# Mutating a nanobody against a Bacillales helix-turn-helix protein

The target is a helix-turn-helix family protein from Bacillales.

Target sequence: MSNKRENLIILRGEKSRREIAAILEITPQMLGAIERGSRTPSLNLAKKIADLYNKPIDDIFFNLKGNEMCLL

Starting nanobody, numbered sequentially along the chain: QVQLVETGGGLVQTGGSLRLSCKASGRDIEVLAMGWFRQAPGKERDFVAKINSASGATTYADSVKGRFTISRDNASNMVYLLMNNLKPEDTAVYYCAALIAAPDDYGDDEVHFYWGQGTQVTVSS

Here is the predicted structure of the unmutated complex.
């Protein structure tokens, strides 16, 4: 099953990864990895993402589809 | 070392009530949100309810609104699901889930989504 965080991709919309990554002060590669689910954000970065999109942190990172890989 | 442990599942008759509990534990964790999912036989795992730790804001799936109530105890990192007016279609394995910041191997806090092992709820006719 995909760990893709589709809501992040939707929130970014038509903006490029380069544009959003610059605002977040990370690389576009790091942003892409977070969106694809292959990297997990730090708490500070997760808060910055939530603030950028004006959403509560759990609305972004609490996966409502229930198909994310289990972390033990 | 983060663990989610559910309790409170069981067999109940239609119209009955159950209360599920889940405790999040681990070293140096910060619970950001907790919630519940369920998976009926042959179906995908479905969202039931979540609660934001800081604000207490709740979100419910349409199928459980008015019947289920999510709550938490901040001091104990517990989440509860009070299930009233249960129906046979509520039969499922119920999974606790949590969004938690915890230190990685290098001491940096990372935000992960964690699952419990599930507890069976069976609603009989």
């Amino acid at each position: 099953m995909s760990n893709k965080r589709e809501n992040l991709i939707i929130l970014r919309g038509e903006k490029s990864r380069r544009e959003i990554a610059a605002i977040l002060e990370i690389t576009p590669q790091m942003l892409g990895a977070i969106e694809r689910g292959s990297r997990t954000p730090s708490l500070n970065l997760a808060k910055k993402i939530a603030d950028l999109y004006n959403k509560p942190i759990d609305d972004i990172f609490f996966n409502l589809k229930g198909n994310e890989m289990c972390l033990l | 070392q983060v663990q989610l442990v559910e309790t409170g599942g069981g067999l109940v008759q239609t119209g009955g009530s159950l209360r599920l509990s889940c405790k999040a534990s681990g070293r140096d964790i910060e619970v950001l949100a907790m919630g519940w999912f369920r998976q009926a036989p042959g179906k995908e795992r479905d969202f039931v309810a979540k609660i934001n730790s800081a604000s207490g804001a709740t979100t419910y799936a349409d199928s459980v609104k008015g019947r289920f109530t999510i709550s938490r105890d901040n001091a104990s990192n517990m989440v509860y699901l009070l299930m009233n007016n249960l129906k046979p279609e509520d039969t499922a394995v119920y999974y606790c889930a949590a969004l938690i910041a915890a230190p990685d191997d290098y001491g940096d806090d990372e935000v992960h989504f964690y699952w419990g092992q599930g507890t069976q709820v069976t609603v009989s006719s």

All structures and effects on binding below are computed predictions, with nothing measured.

## Round 1: G35D, N52L and Y114F

The nanobody's Asn52, in CDR2, hydrogen-bonds to and rests against target Asp58. Gly35 in CDR1 only grazes target Phe62, as Tyr114 in CDR3 does target Leu71. Together, G35D, N52L and Y114F are predicted to render the nanobody far less potent at binding, so the starting design remains the reference, the best design so far.

The variant has no reliable bound pose to inspect. It may suffer from losing a hydrogen bond or from placing a charge beside an aromatic ring, but the mutations cannot be separated.

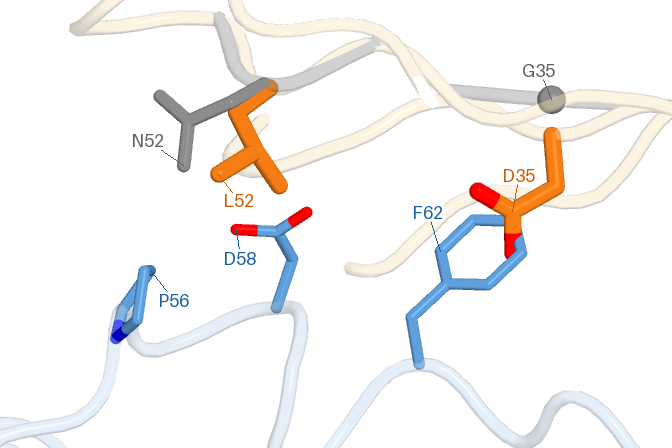
N52L and G35D overlaid on the reference pose near target Pro56, Asp58 and Phe62, with old side chains gray, new ones orange and target residues blue. Dashes in these pictures mark polar contacts in a single prediction; some don't hold up in repeat predictions, and the text doesn't count them.

## Round 2: H112R and Y114D

Both mutations are in CDR3, where His112 lies against target Thr40 and Tyr114 brushes target Leu71. For this variant, predicted affinity falls relative to the reference, and the pair is dropped.

Neither Arg112 nor Asp114 holds a lasting contact, and the nanobody's Leu32 loses touch with target Ile57. Giving up packing with nothing in return is the likely cost.

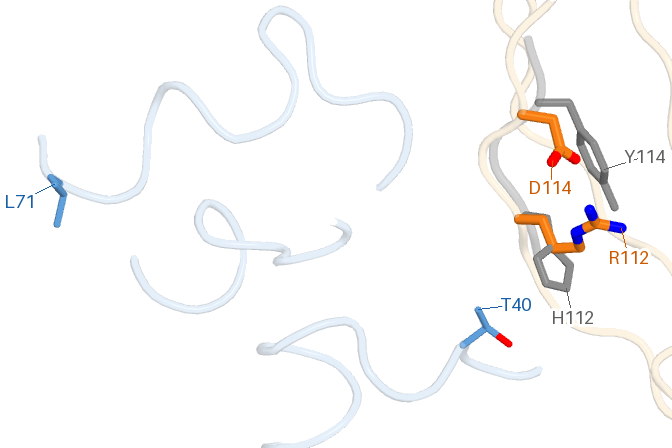
H112R and Y114D with target Thr40 and Leu71.

## Round 3: E110L

Glu110 in CDR3 skims the target stretch from Thr40 to Leu43. With E110L, modelled binding improves, and this variant becomes the reference.

Leu110 settles against target Ser42. That contact may help, but so may removing the glutamate, since a carboxylate is costly to pull partly out of water when it has no good partner.

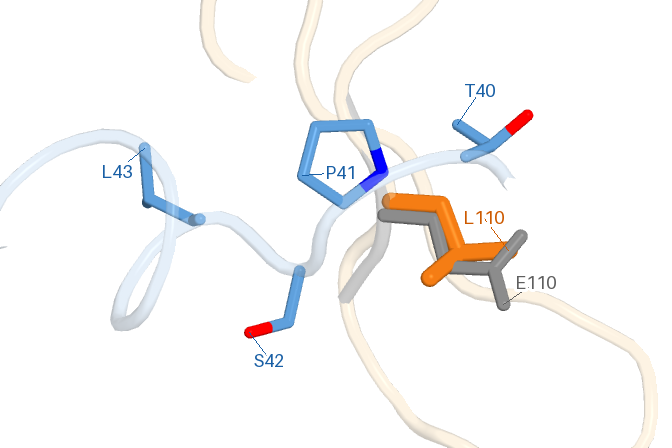
E110L beside target Thr40, Pro41, Ser42 and Leu43.

## Round 4: A101P and V111D

In CDR3, Ala101 touches target Leu43. Val111 makes a backbone-to-backbone hydrogen bond with target Pro41 and nestles against target Leu43 and Ala46. Checked in silico, A101P with V111D looks like a major downgrade, and the reference stands.

No dependable pose emerges. Aspartate is plausibly a poor match for the nonpolar helix surface that valine covers, and proline could also distort the loop.

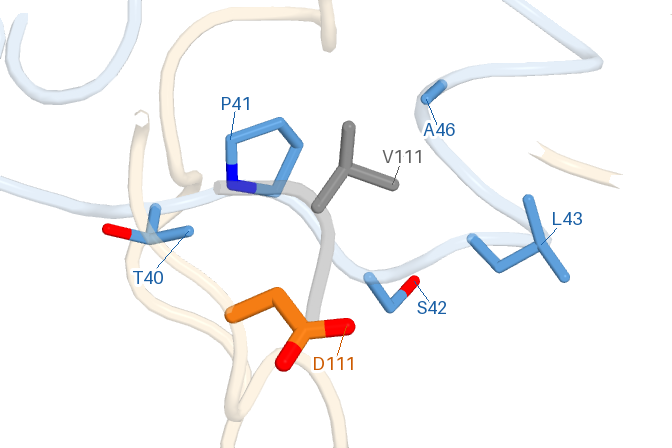
V111D overlaid on the reference pose, with target Thr40, Pro41, Ser42, Leu43 and Ala46.

## Round 5: N52Y

This mutation changes only Asn52, the CDR2 hydrogen-bond partner of target Asp58. Seemingly, the N52Y variant's computed affinity is much lower than the reference's, so it is set aside.

Tyr52 lies against target Pro56 and Asp58, but the hydrogen bond is gone. The site appears to suit a compact polar group, and extra surface from a bulky ring does not compensate.

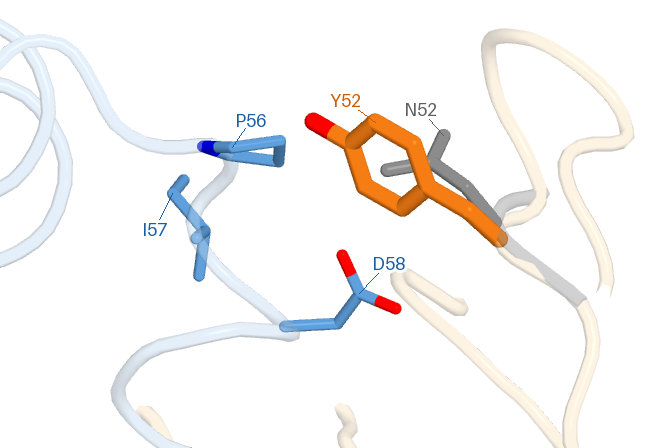
N52Y with target Pro56, Ile57 and Asp58.

## Round 6: D108E and F113M

In CDR3, Asp108 has no consistent target contact, while Phe113 leans on target Phe62. D108E and F113M are predicted to make the nanobody a more potent binder, and both join the reference.

Glu108, longer by one methylene, now reaches target Ser42, and Met113 keeps the contact with target Phe62. The gain could come from the added reach, from flexible methionine fitting the ring better, or from both.

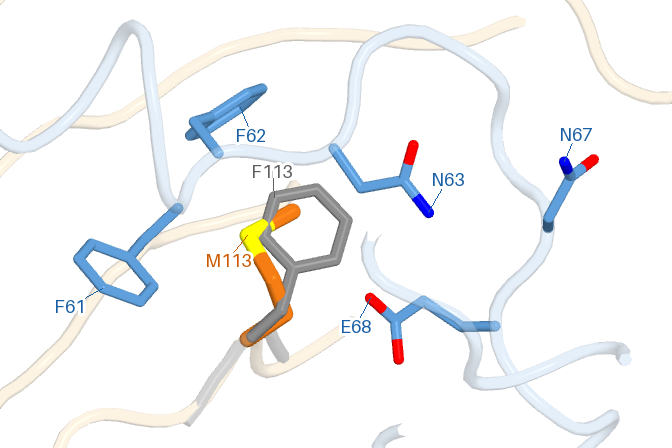
F113M among target Phe61, Phe62, Asn63, Asn67 and Glu68.

## Round 7: K50L and L110V

Lys50 in CDR2 forms salt bridges with target Asp58 and Asp59 and lies along target Phe62 and Leu64. Leu110 touches target Ser42. For the K50L and L110V variant, predicted affinity falls sharply, and neither mutation is kept.

Leu50 still meets target Asp58, Phe62 and Leu64, Val110 meets target Pro41 and Ser42, and the nanobody's Ala97 gains contact with target Phe62. With so much packing preserved, the lost salt bridges are the leading suspect, though L110V may contribute.

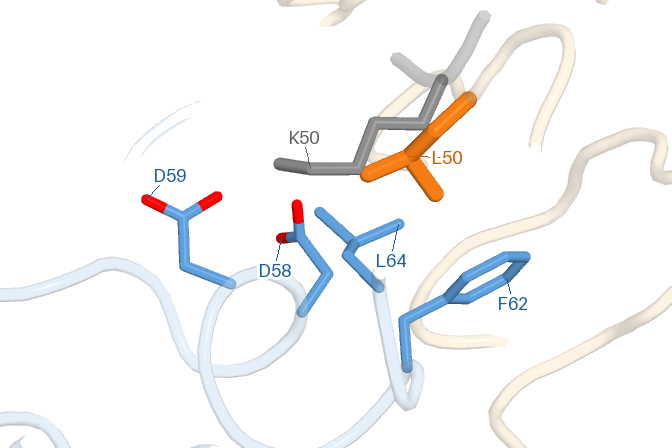
K50L with target Asp58, Asp59, Phe62 and Leu64.

## Round 8: L32V and A97H

Leu32 in CDR1 spans target Leu43 and Ile57, and Ala97 in CDR3 just reaches target Phe62. With L32V and A97H, modelled binding suffers, leaving the reference unchanged.

The shorter Val32 keeps target Ile57 but lets go of Leu43, while His97 presses on target Phe62. Either reduced hydrophobic coverage or crowding by a polar ring could be responsible.

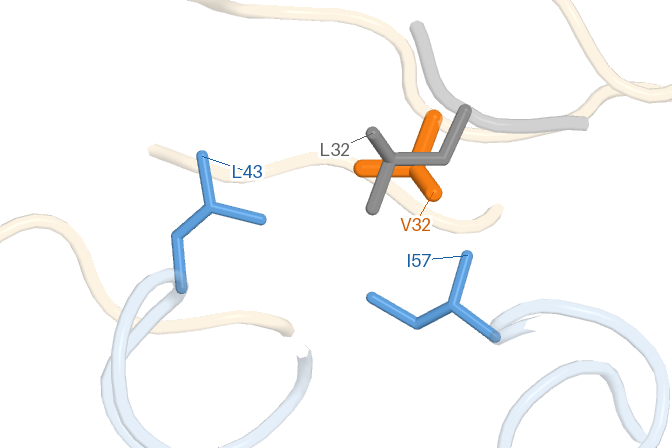
L32V with target Leu43 and Ile57.

## Round 9: N52S, D109L and H112N

Asn52 hydrogen-bonds to target Asp58. In CDR3, Asp109 pairs its backbone with that of target Leu43, and His112 rests on target Thr40. Checked computationally, the three mutations look like a binding upgrade, and all are carried forward.

Ser52 preserves the hydrogen bond with a smaller side chain, and Asn112 stays on target Thr40. Leu109 retains the backbone bond and adds side-chain contact with target Leu43, although the nanobody's Leu32 slips off target Ile57. Trading a charge for leucine-on-leucine packing is an attractive explanation, but no variant tests it alone.

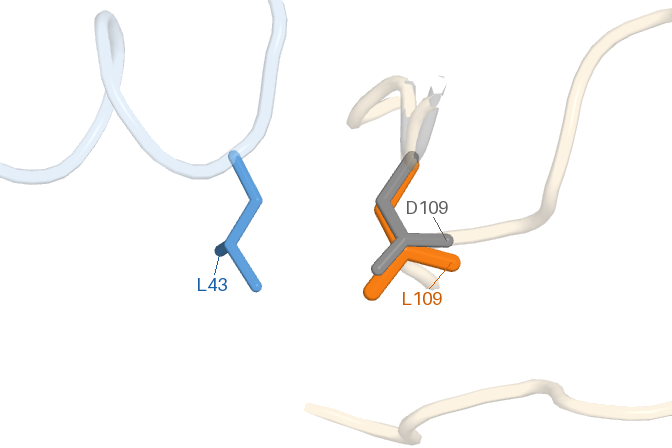
D109L next to target Leu43.

## Round 10: K50N

Here only Lys50 changes, the residue that bridges to target Asp58 and Asp59 and covers target Phe62 and Leu64. The K50N variant's predicted affinity appears lower than the reference's, so lysine stays.

Asn50 retains only target Phe62. In the nanobody framework, Glu44 gains a salt bridge to target Lys65, while Phe37 and Trp115 lose target Gly66. The result suggests that lysine's charge and length suit this site, and asparagine supplies neither.

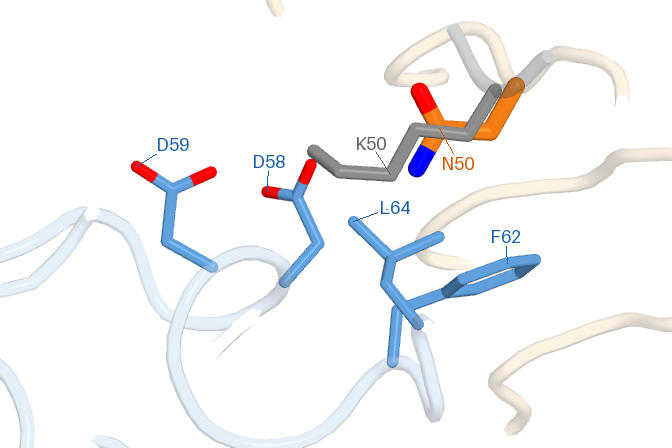
K50N with target Asp58, Asp59, Phe62 and Leu64.

## Round 11: L110G

L110G removes the CDR3 side chain that sits against target Ser42. By prediction, it leaves the nanobody about as potent at binding as before, and the reference keeps leucine.

Gly110 only skims target Thr40 through Leu43. The nanobody's Asn112 gains hydrogen bonds to target Arg5 and Thr40, while its Leu32 loses target Leu43. Leucine's packing thus looks dispensable: round 3 may have owed more to removing glutamate, or the new hydrogen bonds may offset the loss here.

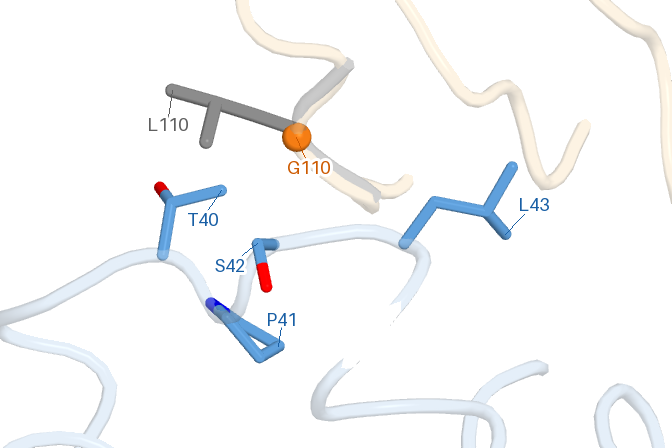
L110G beside target Thr40, Pro41, Ser42 and Leu43.

## Round 12: L32E and K50Y

In the reference, Leu32 contacts target Leu43, and Lys50 pairs with target Asp58 and Asp59. For the L32E and K50Y variant, computed affinity drops steeply, and both are discarded.

Tyr50 hydrogen-bonds to both aspartates and still covers target Phe62 and Leu64, while Glu32 hardly reaches target Leu43 and Asp58. Neutral hydrogen bonds probably cannot replace the salt bridges, and a new negative charge near this acidic patch may compound the loss.

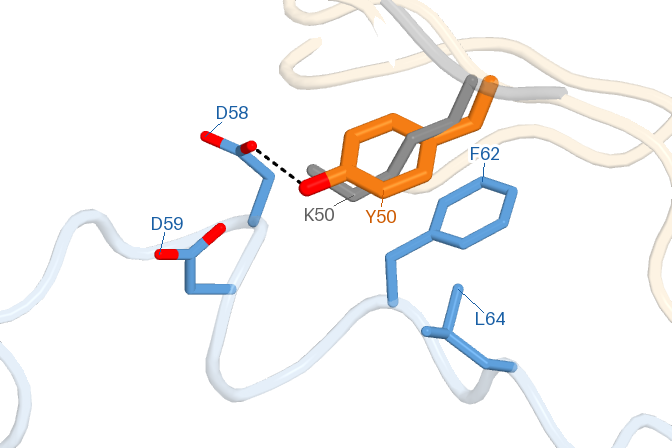
K50Y with target Asp58, Asp59, Phe62 and Leu64.

## Round 13: A33P, L99A and E108Y

Ala33 in CDR1 sits against target Asp58 and Phe62. In CDR3, Leu99 contacts target Asp58, Phe61 and Phe62, and Glu108 touches target Ser42. With these three mutations, predicted binding suffers badly, and the reference holds.

The variant cannot be placed on the target with confidence, so contacts offer no explanation. Trimming Leu99 could leave a gap beside the aromatic rings, while proline could strain CDR1.

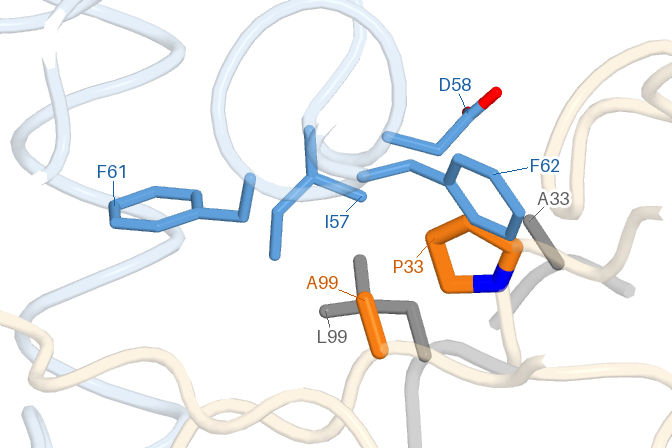
L99A and A33P overlaid on the reference pose, with target Ile57, Asp58, Phe61 and Phe62.

## Round 14: E30R, S52K and L110P

Glu30 in CDR1 grazes target Leu43, Ser52 hydrogen-bonds to target Asp58, and Leu110 rests on target Ser42. Checked in silico, this set looks like a severe downgrade and is not retained.

Arg30 remains peripheral, and Lys52 actually gains salt bridges to target Asp58 and Asp59. Pro110 shifts to target Thr40, to which Asn112 now hydrogen-bonds. Meanwhile, the nanobody's Glu108, Val111 and Trp115 lose target Ser42, Ala46 and Gly66, respectively. Proline may be bending CDR3 out of place, or Lys52 may crowd neighboring Lys50. Extra salt bridges alone do not ensure a better design.

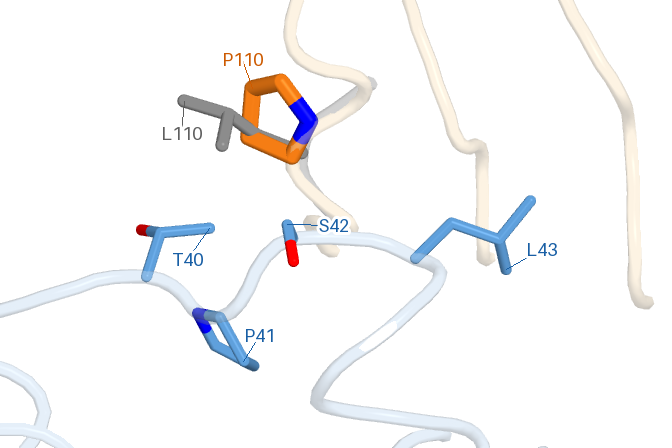
L110P beside target Thr40, Pro41, Ser42 and Leu43.

## Round 15: S52I, A98S and A101Y

Ser52 bonds to target Asp58, while in CDR3 Ala98 brushes target Phe62 and Ala101 meets target Leu43. The triple variant's affinity is expected to be far lower than the reference's, so nothing carries over.

No trustworthy pose is available. Isoleucine's side chain cannot hydrogen-bond to the aspartate, and tyrosine may be too large for the space Ala101 fills, but both explanations are conjecture.

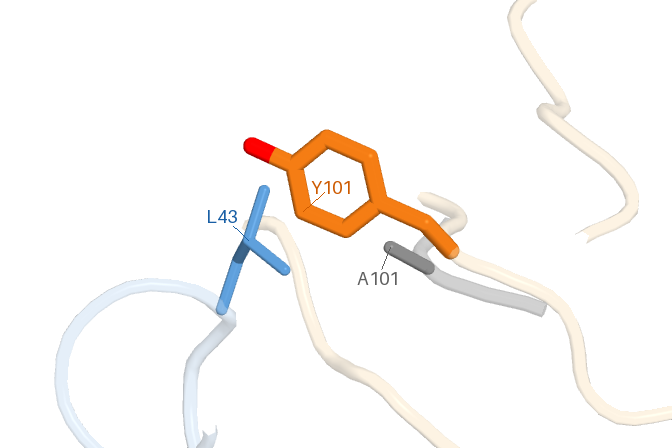
A101Y next to target Leu43.

## Round 16: L109D, L110G and M113Y

In CDR3, Leu109 engages target Leu43 through backbone and side chain, Leu110 touches target Ser42, and Met113 lies on target Phe62. These mutations are predicted to render the nanobody much less potent at binding, and the reference is kept.

The bound arrangement is uncertain. Since L110G alone is roughly neutral, suspicion falls on the charge restored at 109 or the bulky, hydroxyl-bearing ring at 113, though glycine might behave differently in their company.

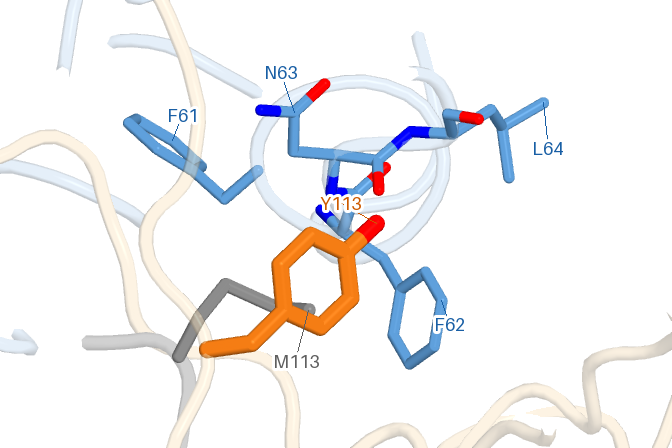
M113Y overlaid on the reference pose, with target Phe61, Phe62, Asn63 and Leu64.

## Round 17: S52N, L110E and M113F

Ser52, Leu110 and Met113, which contact target Asp58, Ser42 and Phe62 respectively, return to their starting identities. For this variant, predicted affinity falls relative to the reference, and the reversions are dropped.

Asn52 still bonds to target Asp58, and Phe113 touches target Phe62 and Asn63. Glu110 moves onto target Thr40, Asn112 gains a hydrogen bond there, and Glu108 loses target Ser42. A penalty for glutamate at 110 would agree with round 3, although the other reversions may share the blame.

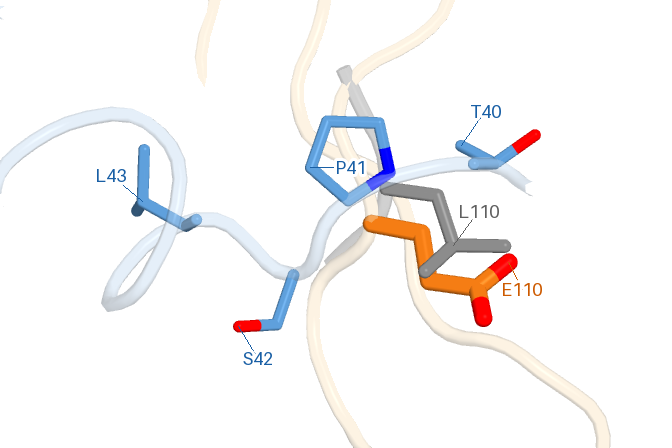
L110E beside target Thr40, Pro41, Ser42 and Leu43.

## The final design

The best design overall is the reference from round 9, carrying N52S, D108E, D109L, E110L, H112N and F113M. It is predicted to bind far better than the start, with a confidently modelled interface.

Final sequence: QVQLVETGGGLVQTGGSLRLSCKASGRDIEVLAMGWFRQAPGKERDFVAKISSASGATTYADSVKGRFTISRDNASNMVYLLMNNLKPEDTAVYYCAALIAAPDDYGELLVNMYWGQGTQVTVSS

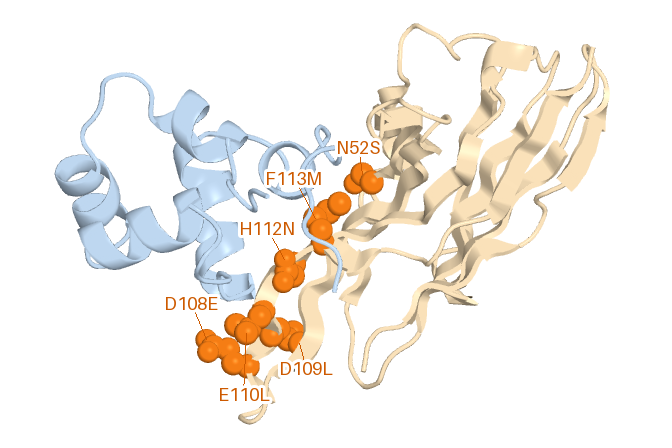
The final complex, with the target pale blue, the nanobody pale orange and side chains that differ from the start as orange spheres.

## What this target wants from a binder

At target Asp58 and Asp59, the predictions favor lysine at nanobody position 50, which pairs with both acids and lies along the adjacent hydrophobic residues. Every variant replacing it fares worse. Position 52 does best with a small hydrogen-bond donor such as serine or asparagine.

Around target Phe61, Phe62 and Leu64, the favored surface is nonpolar: the nanobody's Ala33, Leu99 and Met113, supported by framework Phe37 and Phe47.

Along target Thr40 to Ala46, the predictions favor a CDR3 that keeps its backbone hydrogen bonds at 109 and 111, with the nanobody's Leu32, Ala101, Leu109 and Val111 surrounding target Leu43. Polar Glu108 and Asn112 fit beside target Ser42 and Thr40, and position 110 accepts leucine or glycine.

The clearest things to avoid, from single mutations, are losing Lys50, tyrosine at 52 and glutamate at 110. Acidic residues facing the hydrophobic patches and prolines in the contact loops also look unfavorable, though that evidence comes only from combined mutations.